Designing an antibody Fv against ribosomal protein uL29

The target is bacterial large ribosomal subunit protein uL29: MKAKELRELDNAALNEKLAEARQELFNLRFQHATAQLENTQRLSDVKKDIAKILTVQREKELGA

The starting Fv, with VH and VL each numbered sequentially: VH: QVQLVQSGAEVKKPGSSVKVSCKASGGDFINLTISWVRQAPGQGLEWMGGIRILLETENYAQKFQGRVTITADESTSTAYMELSSLRSEDTAVYYCARRRPVESRDFFWGQGTLVTVSS VL: DIQMTQSPSSLSASVGDRVTITCRASQSISKYLNWYQQKPGKAPKLLIYAASKLQSGVPSRFSGSGSGTDFTLTISSLQPEDFATYYCQQDKKDIYTFGQGTKVEIK

Folding the sequences together gives this model.
Amino acid sequence: MKAKELRELDNAALNEKLAEARQELFNLRFQHATAQLENTQRLSDVKKDIAKILTVQREKELGA
Amino acid sequence: QVQLVQSGAEVKKPGSSVKVSCKASGGDFINLTISWVRQAPGQGLEWMGGIRILLETENYAQKFQGRVTITADESTSTAYMELSSLRSEDTAVYYCARRRPVESRDFFWGQGTLVTVSS
Amino acid sequence: DIQMTQSPSSLSASVGDRVTITCRASQSISKYLNWYQQKPGKAPKLLIYAASKLQSGVPSRFSGSGSGTDFTLTISSLQPEDFATYYCQQDKKDIYTFGQGTKVEIK
Repeated sequence: MKAKELRELDNAALNEKLAEARQELFNLRFQHATAQLENTQRLSDVKKDIAKILTVQREKELGA
Repeated sequence: QVQLVQSGAEVKKPGSSVKVSCKASGGDFINLTISWVRQAPGQGLEWMGGIRILLETENYAQKFQGRVTITADESTSTAYMELSSLRSEDTAVYYCARRRPVESRDFFWGQGTLVTVSS
Repeated sequence: DIQMTQSPSSLSASVGDRVTITCRASQSISKYLNWYQQKPGKAPKLLIYAASKLQSGVPSRFSGSGSGTDFTLTISSLQPEDFATYYCQQDKKDIYTFGQGTKVEIK
């Protein structure tokens, strides 16, 4: 998801997106640790999404 | 309440390694960023590196790249900093510090760990 | 790496004086700038975050200003407990760089 789209969300929606992404990351990490994960690119993509969400949340905290 | 408790003081010989631990209490460890900062006697604060626990991503200051390794163990809520090839100029107090990626005011420091490097 | 330069490196002041410390970043860090106070033998204490926001429990005589590359910490009326070393620190992109510190001593 692009940072521009995330900036349009309010704090509640951003928290919901973050919770969903964290849950997906937890599931992917478990699949990877048990050698069940076929698409390791998805693990990297979810981490990038989480990083973007946190960046936007930090911008809103600073009033940017 | 969040606390950071570091391992005790160490005396090391040149050429050896030291591993300092930083145990976080108060929960929510996975969502923290842990940084390591040192201060040599009479000197300023020097950031060494840090880790985003959730993302498992580390960043290191260029000065320490190749000598410092930062890790975390989620099961014990403990972060570690290992510094190798120790020299006398590595004598310092080593601090861990943590914050959340959001809520910039939520920033806490450990009590510090004195590492003395002497022959 | 972003370099942080503080000025002055030290200063002597009397109780009641207005003290100003400046910090310059080698490139823009927006408002990702913190100020710390450190007393001998103690871990640093956060005073100001996000360039200008006062940390809970910190007296209102402390204030911060600036954005981009130039930042200022001001103590409006110096108190006996304010003799310490002060550091600026940037935290843009999870890289944390400290200024070299400013020691504030009693005149």

All structures and effects on binding here are computational predictions, not measurements.

1. Note on VH p.Asn31Asp + p.Leu54Ile + p.Glu103Ser: predicted binding stays about level. In CDR-H1, Asp31 turns a hydrogen bond with target Arg22 into a salt bridge. In CDR-H2, Ile54 keeps target Ile50 but trades Arg22 and Leu25 for Lys47, while Ser103 in CDR-H3 hydrogen-bonds to target Glu61. Gains and losses may cancel, and the starting design remains the running best.

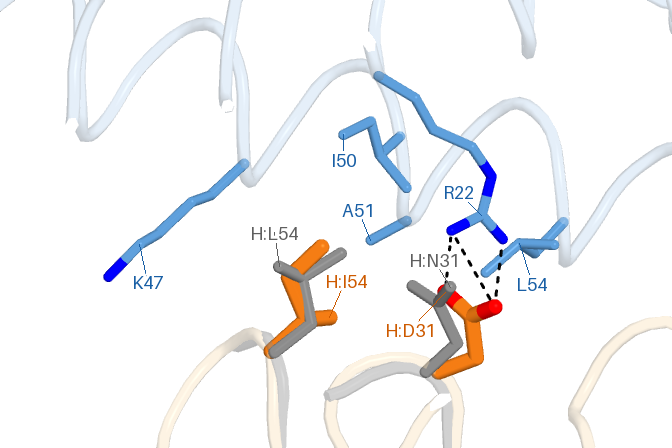
VH p.Leu54Ile and p.Asn31Asp near target Arg22, Lys47 and Ile50, with the old binder overlaid on the new pose, old side chains gray, new ones orange and target residues blue. Dashes in these pictures mark polar contacts in a single prediction; the text counts only contacts that most of the models share.

2. If I had to sum up VH p.Pro101Thr + p.Arg105Tyr + p.Phe107Asp in a word, the prediction would be "worse". Of these CDR-H3 residues, only Pro101 had a substantial contact, against target Leu54. The variant cannot be placed reliably, so the cause is unclear, and it is dropped.

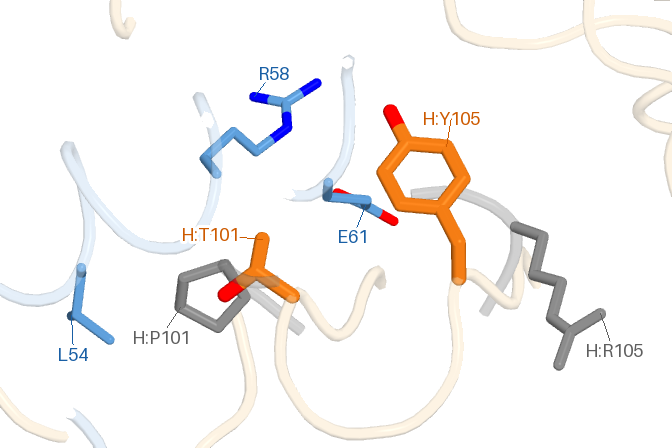
VH p.Arg105Tyr and p.Pro101Thr, overlaid on the earlier pose, near target Leu54, Arg58 and Glu61.

3. The VH p.Asn31Asp + p.Leu54Ile + p.Val102Ser change seems to help predicted binding. Asp31 and Ile54 behave as in design 1. Where Val102 touched target Gln57, Ser102 lies against both Gln57 and Leu54, although VH Glu56 loses its salt bridge to target Arg29. The contrast with design 1 hints that a small residue suits position 102, without isolating it. This becomes the running best.

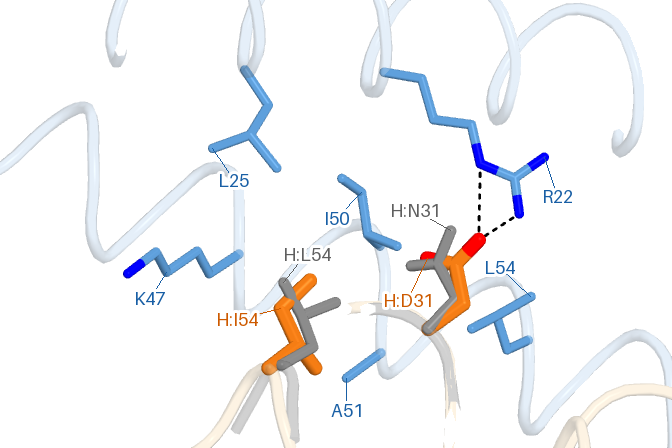
VH p.Leu54Ile and p.Asn31Asp near target Arg22, Lys47 and Ile50, with the old binder overlaid on the new pose.

4. Note on VH p.Arg99Tyr: predicted binding falls sharply. Arg99, in CDR-H3, sits near target Arg58, which looks like repulsion, yet replacing it leaves no dependable pose. Arginine may support the loop's shape, though the contacts do not show this. Arg99 stays.

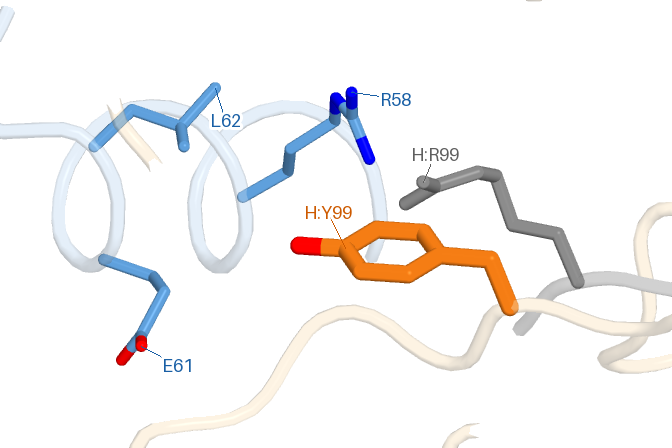
VH p.Arg99Tyr with target Arg58, Glu61 and Leu62.

5. In a word, VH p.Ile54Leu + p.Pro101Asn + VL p.Tyr32Leu is predicted to be worse. VH Leu54 adds target Ala51, and Asn101 rests against target Leu54. In CDR-L1, however, Leu32 keeps only target Leu62, whereas tyrosine also covered Arg58. Aromatic rings pack well against arginine, so that loss is a plausible cause. The set is discarded.

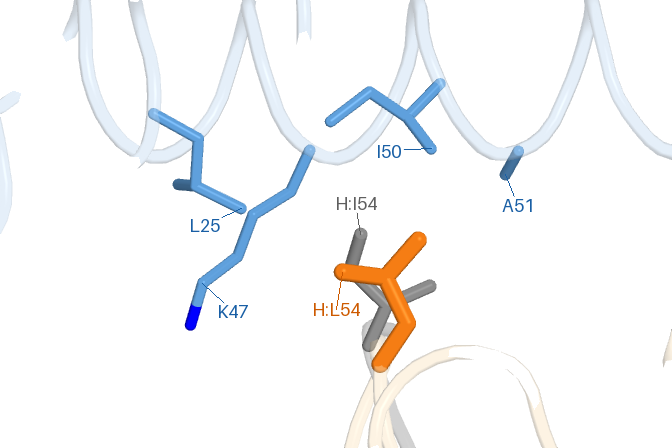
VH p.Ile54Leu with target Leu25, Lys47, Ile50 and Ala51.

6. The VH p.Pro101Leu change seems to help the modelled interaction. Proline only grazed target Leu54 and Arg58 in the running best, whereas leucine packs against Leu54, probably burying more hydrophobic surface. VH Arg99 and VL Asp94 also engage target Arg58, while VH Arg52 loses its contacts. This single mutation gives the new running best.

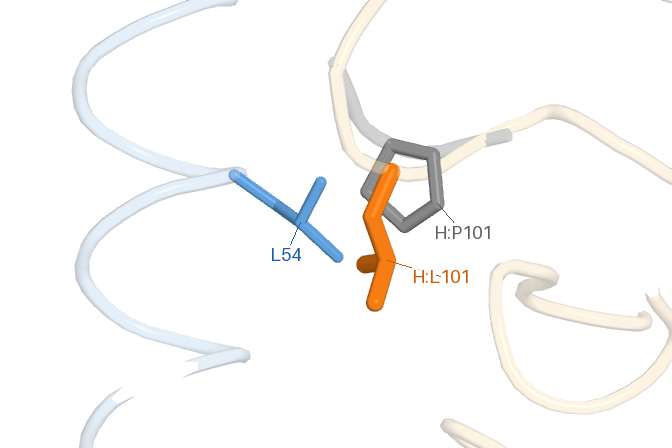
VH p.Pro101Leu beside target Leu54.

7. Note on VH p.Ser102Gly: predicted binding goes down. Serine packed against target Leu54 and Gln57 and made a backbone-to-backbone hydrogen bond with Arg58. Glycine merely brushes these residues, perhaps because it has no side chain and loosens the loop. Ser102 is retained.

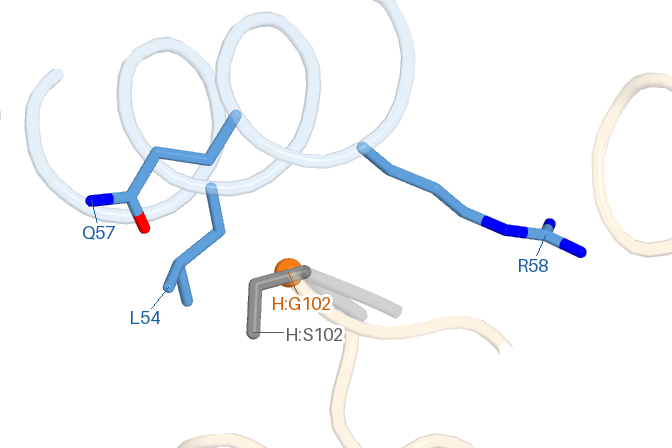
VH p.Ser102Gly with target Leu54, Gln57 and Arg58.

8. Summed up briefly, VH p.Ile54Thr + p.Arg99Asn + VL p.Tyr49Arg is predicted to be much worse. Ile54 lay against target Lys47 and Ile50, Arg99 against Arg58, and framework Tyr49 just reached Glu61. No reliable pose emerges. Design 4 makes the loss of Arg99 a suspect, and design 6 remains the running best.

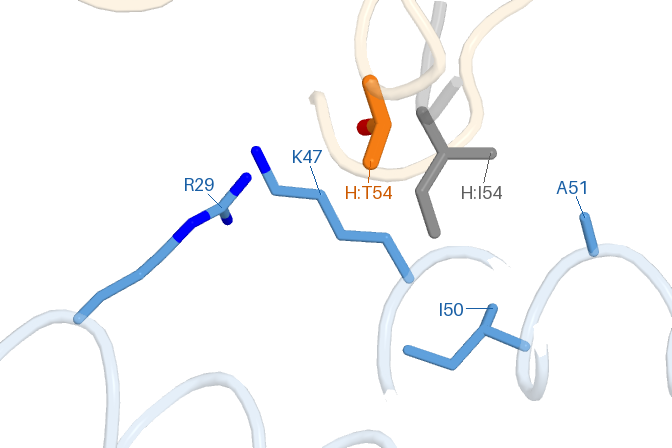
VH p.Ile54Thr with target Arg29, Lys47, Ile50 and Ala51.

9. The VH p.Ile30Leu + p.Glu103Ser + VL p.Lys92Ala change seems to improve predicted binding. Leu30, like isoleucine, only skims target Leu25 and Arg29, and CDR-L3 position 92 has no lasting contact either way. Ser103 replaces an acid near target Glu61 with a hydrogen bond to it, though VH Ser104 loses one there. Relieving repulsion may help, but Ser103 also appeared in the neutral design 1. All three mutations join the running best.

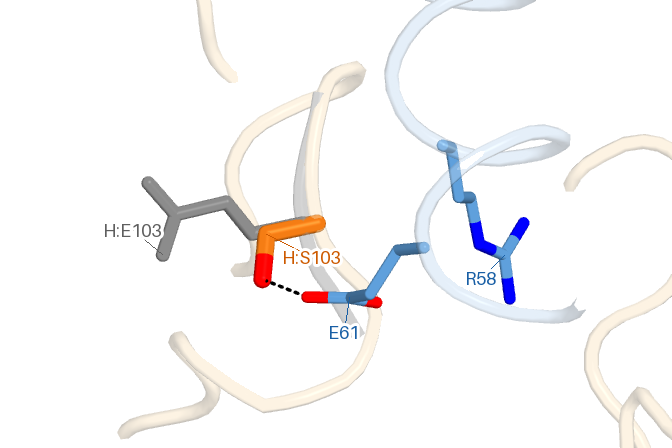
VH p.Glu103Ser with target Arg58 and Glu61.

10. Note on VH p.Asp31Glu + p.Arg99Asn + p.Ser103Leu: predicted binding drops steeply. Glu31 preserves the salt bridge to target Arg22 and adds contact with Leu54. But Asn99 scarcely reaches target Arg58, Leu103 cannot hydrogen-bond to Glu61, and VH Ser102 loses its backbone bond. The damage probably lies in CDR-H3, and nothing is kept.

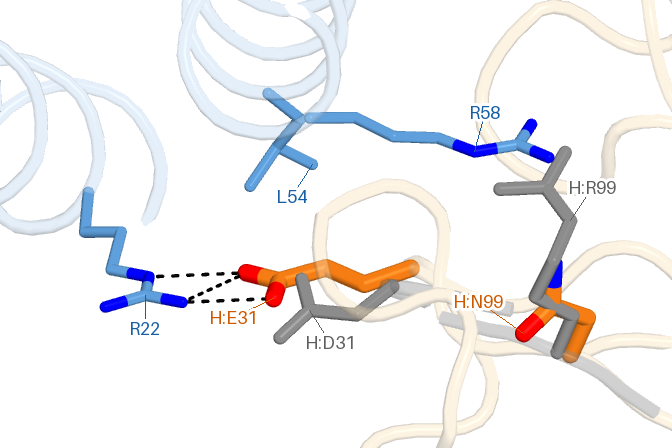
VH p.Asp31Glu and p.Arg99Asn with target Arg22, Leu54 and Arg58.

11. My short verdict on VH p.Ser102Glu + VL p.Ser30Ala + p.Asp94Ala is "much worse", as predicted. The two VL residues had only marginal contacts, with target Leu62 and Arg58 respectively. A long, charged glutamate may not fit where serine nestled against target Leu54 and Gln57, but without a trustworthy pose that is conjecture. The running best is unchanged.

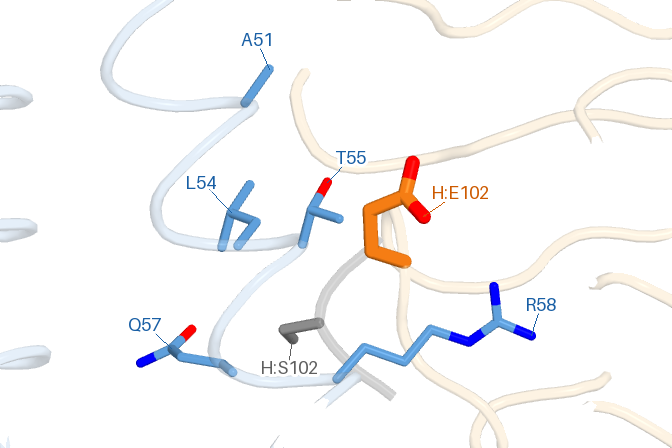
VH p.Ser102Glu, overlaid on the earlier pose, near target Leu54, Gln57 and Arg58.

12. The VH p.Ile54Tyr change seems to hurt predicted binding badly. Tyrosine keeps isoleucine's contacts with target Lys47 and Ile50 and adds Leu25 and Leu54, so the contacts alone do not explain the result. The bulky, polar-tipped ring may suit this largely aliphatic patch poorly. Touching more is not the same as fitting better, and Ile54 stays.

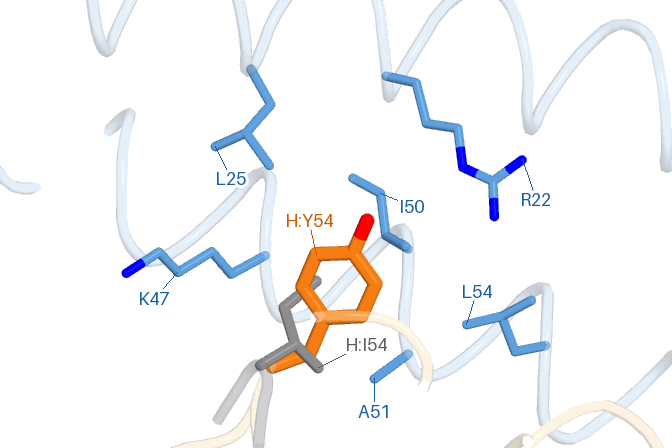
VH p.Ile54Tyr with target Leu25, Lys47, Ile50 and Leu54.

13. Note on VH p.Leu55Val + p.Ser103Asn + VL p.Tyr49Leu: predicted binding is far weaker. In CDR-H2, Leu55 spanned target Lys47, Lys48 and Ala51, but the shorter valine reaches only Lys48. Asn103 loses the hydrogen bond to target Glu61, and Leu49 loses tyrosine's packing on it. Two backbone bonds to target Arg58 also disappear. These losses may add up, and the design is set aside.

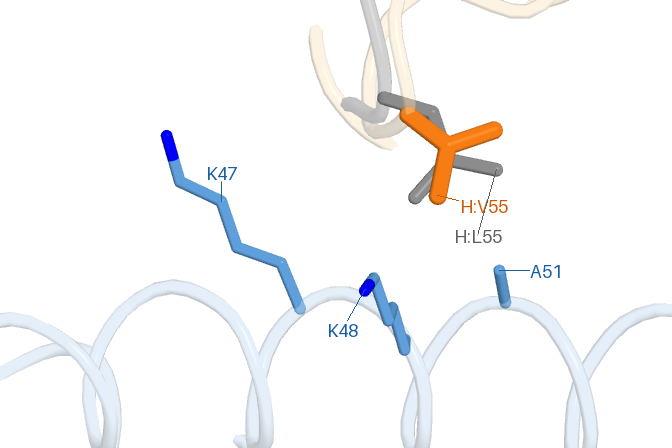
VH p.Leu55Val with target Lys47, Lys48 and Ala51.

14. Put briefly, VH p.Leu30Ile + p.Leu101Phe + VL p.Asp91Asn is predicted to be much worse. Position 30 stays peripheral, and Phe101 touches target Ala51 as well as Leu54. In CDR-L3, Asn91 still hydrogen-bonds to target Arg58 but cannot form aspartate's salt bridge. Either the lost charge or the larger ring could be responsible. Design 9 remains the running best.

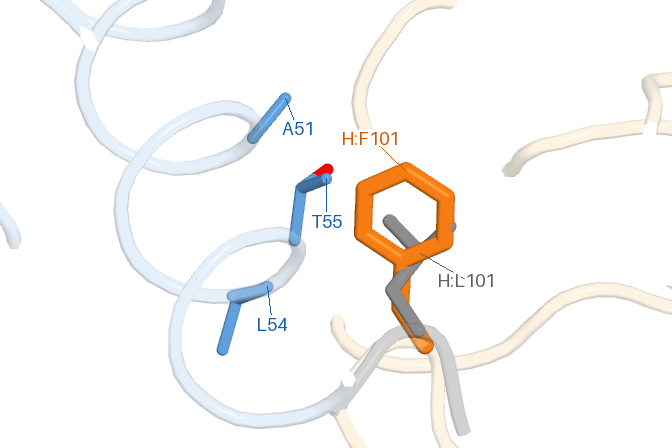
VH p.Leu101Phe with target Ala51, Leu54 and Thr55.

15. The VH p.Arg52Ile + p.Glu58Ala + VL p.Tyr96Ile change seems to help predicted binding. These positions, two in CDR-H2 and one in CDR-L3, make no persistent target contact before or after, so contacts offer no explanation. An indirect effect on loop shape is possible. This becomes the running best.

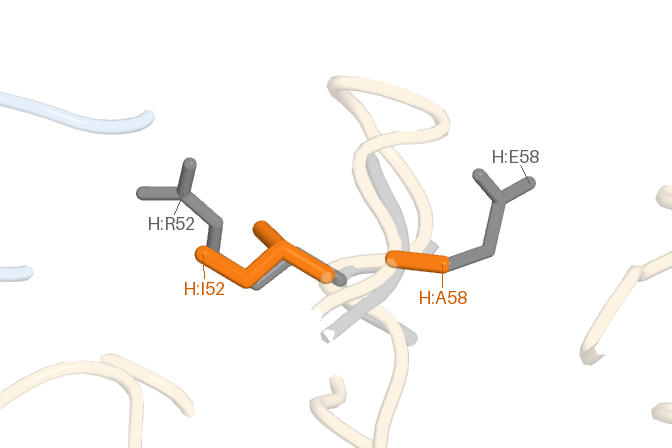
VH p.Arg52Ile and p.Glu58Ala, with no target residue close enough to draw.

16. Note on VH p.Ser102Gly + p.Ser103His + VL p.Asp91Gly: predicted binding falls sharply. The original residues supplied packing on target Leu54 and Gln57, a hydrogen bond to Glu61 and a salt bridge to Arg58. The variant has no convincing pose, probably because several anchors change at once, and it is dropped.

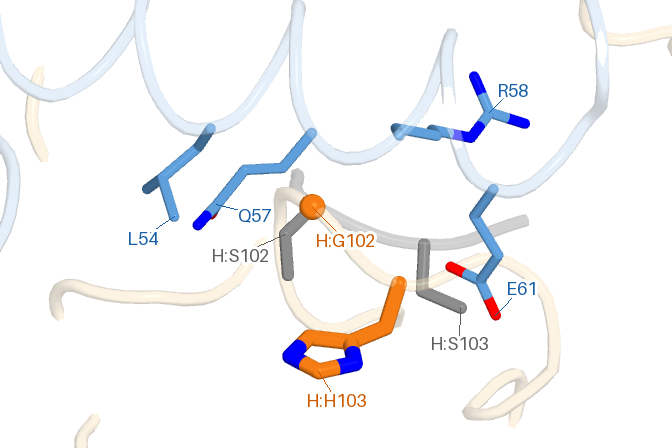
VH p.Ser102Gly and p.Ser103His with target Leu54, Gln57, Arg58 and Glu61.

Design 15 is the overall best, with a confidently modelled interface and far better predicted binding than the start. It combines the mutations of designs 3, 6, 9 and 15: VH: QVQLVQSGAEVKKPGSSVKVSCKASGGDFLDLTISWVRQAPGQGLEWMGGIIIILETANYAQKFQGRVTITADESTSTAYMELSSLRSEDTAVYYCARRRLSSSRDFFWGQGTLVTVSS VL: DIQMTQSPSSLSASVGDRVTITCRASQSISKYLNWYQQKPGKAPKLLIYAASKLQSGVPSRFSGSGSGTDFTLTISSLQPEDFATYYCQQDAKDIITFGQGTKVEIK

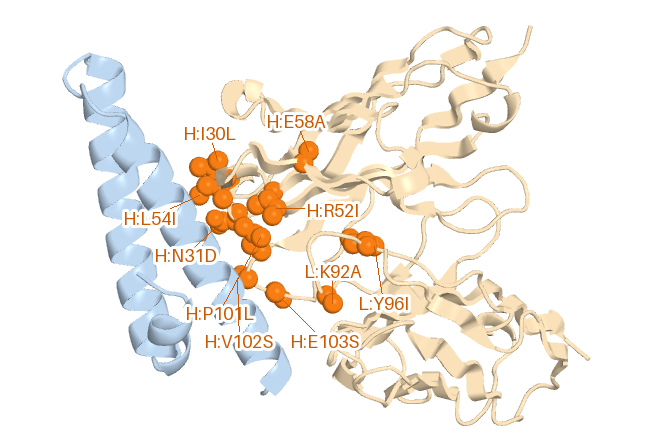
The final complex, with the target pale blue, the binder pale orange and side chains that differ from the start as orange spheres.

The predictions favor a binder that follows the target helix from Lys47 to Leu62 and surrounds Arg58. That arginine pairs with an acid at VL 91, packs against VL Tyr32 and VH Arg99, and hydrogen-bonds with VH Ser104 and the backbone of VH Ser102. Target Glu61 appears to suit small hydroxyl residues at VH 103 and 104. Medium aliphatic side chains cover the rest: VH Leu101 on target Leu54, VH Ile54 on Lys47 and Ile50, and VH Leu55 on Lys48 and Ala51. Two acids, VH Asp31 and framework Glu74, meet target Arg22 and Arg29.

Single mutations argue against tyrosine at VH 54 or 99 and glycine at VH 102. Less directly, combined mutations caution against other replacements of VH Arg99, glutamate at VH 102, larger residues than serine at VH 103, a shorter one at VH 55, and losing VL Tyr32 or the charge of VL Asp91.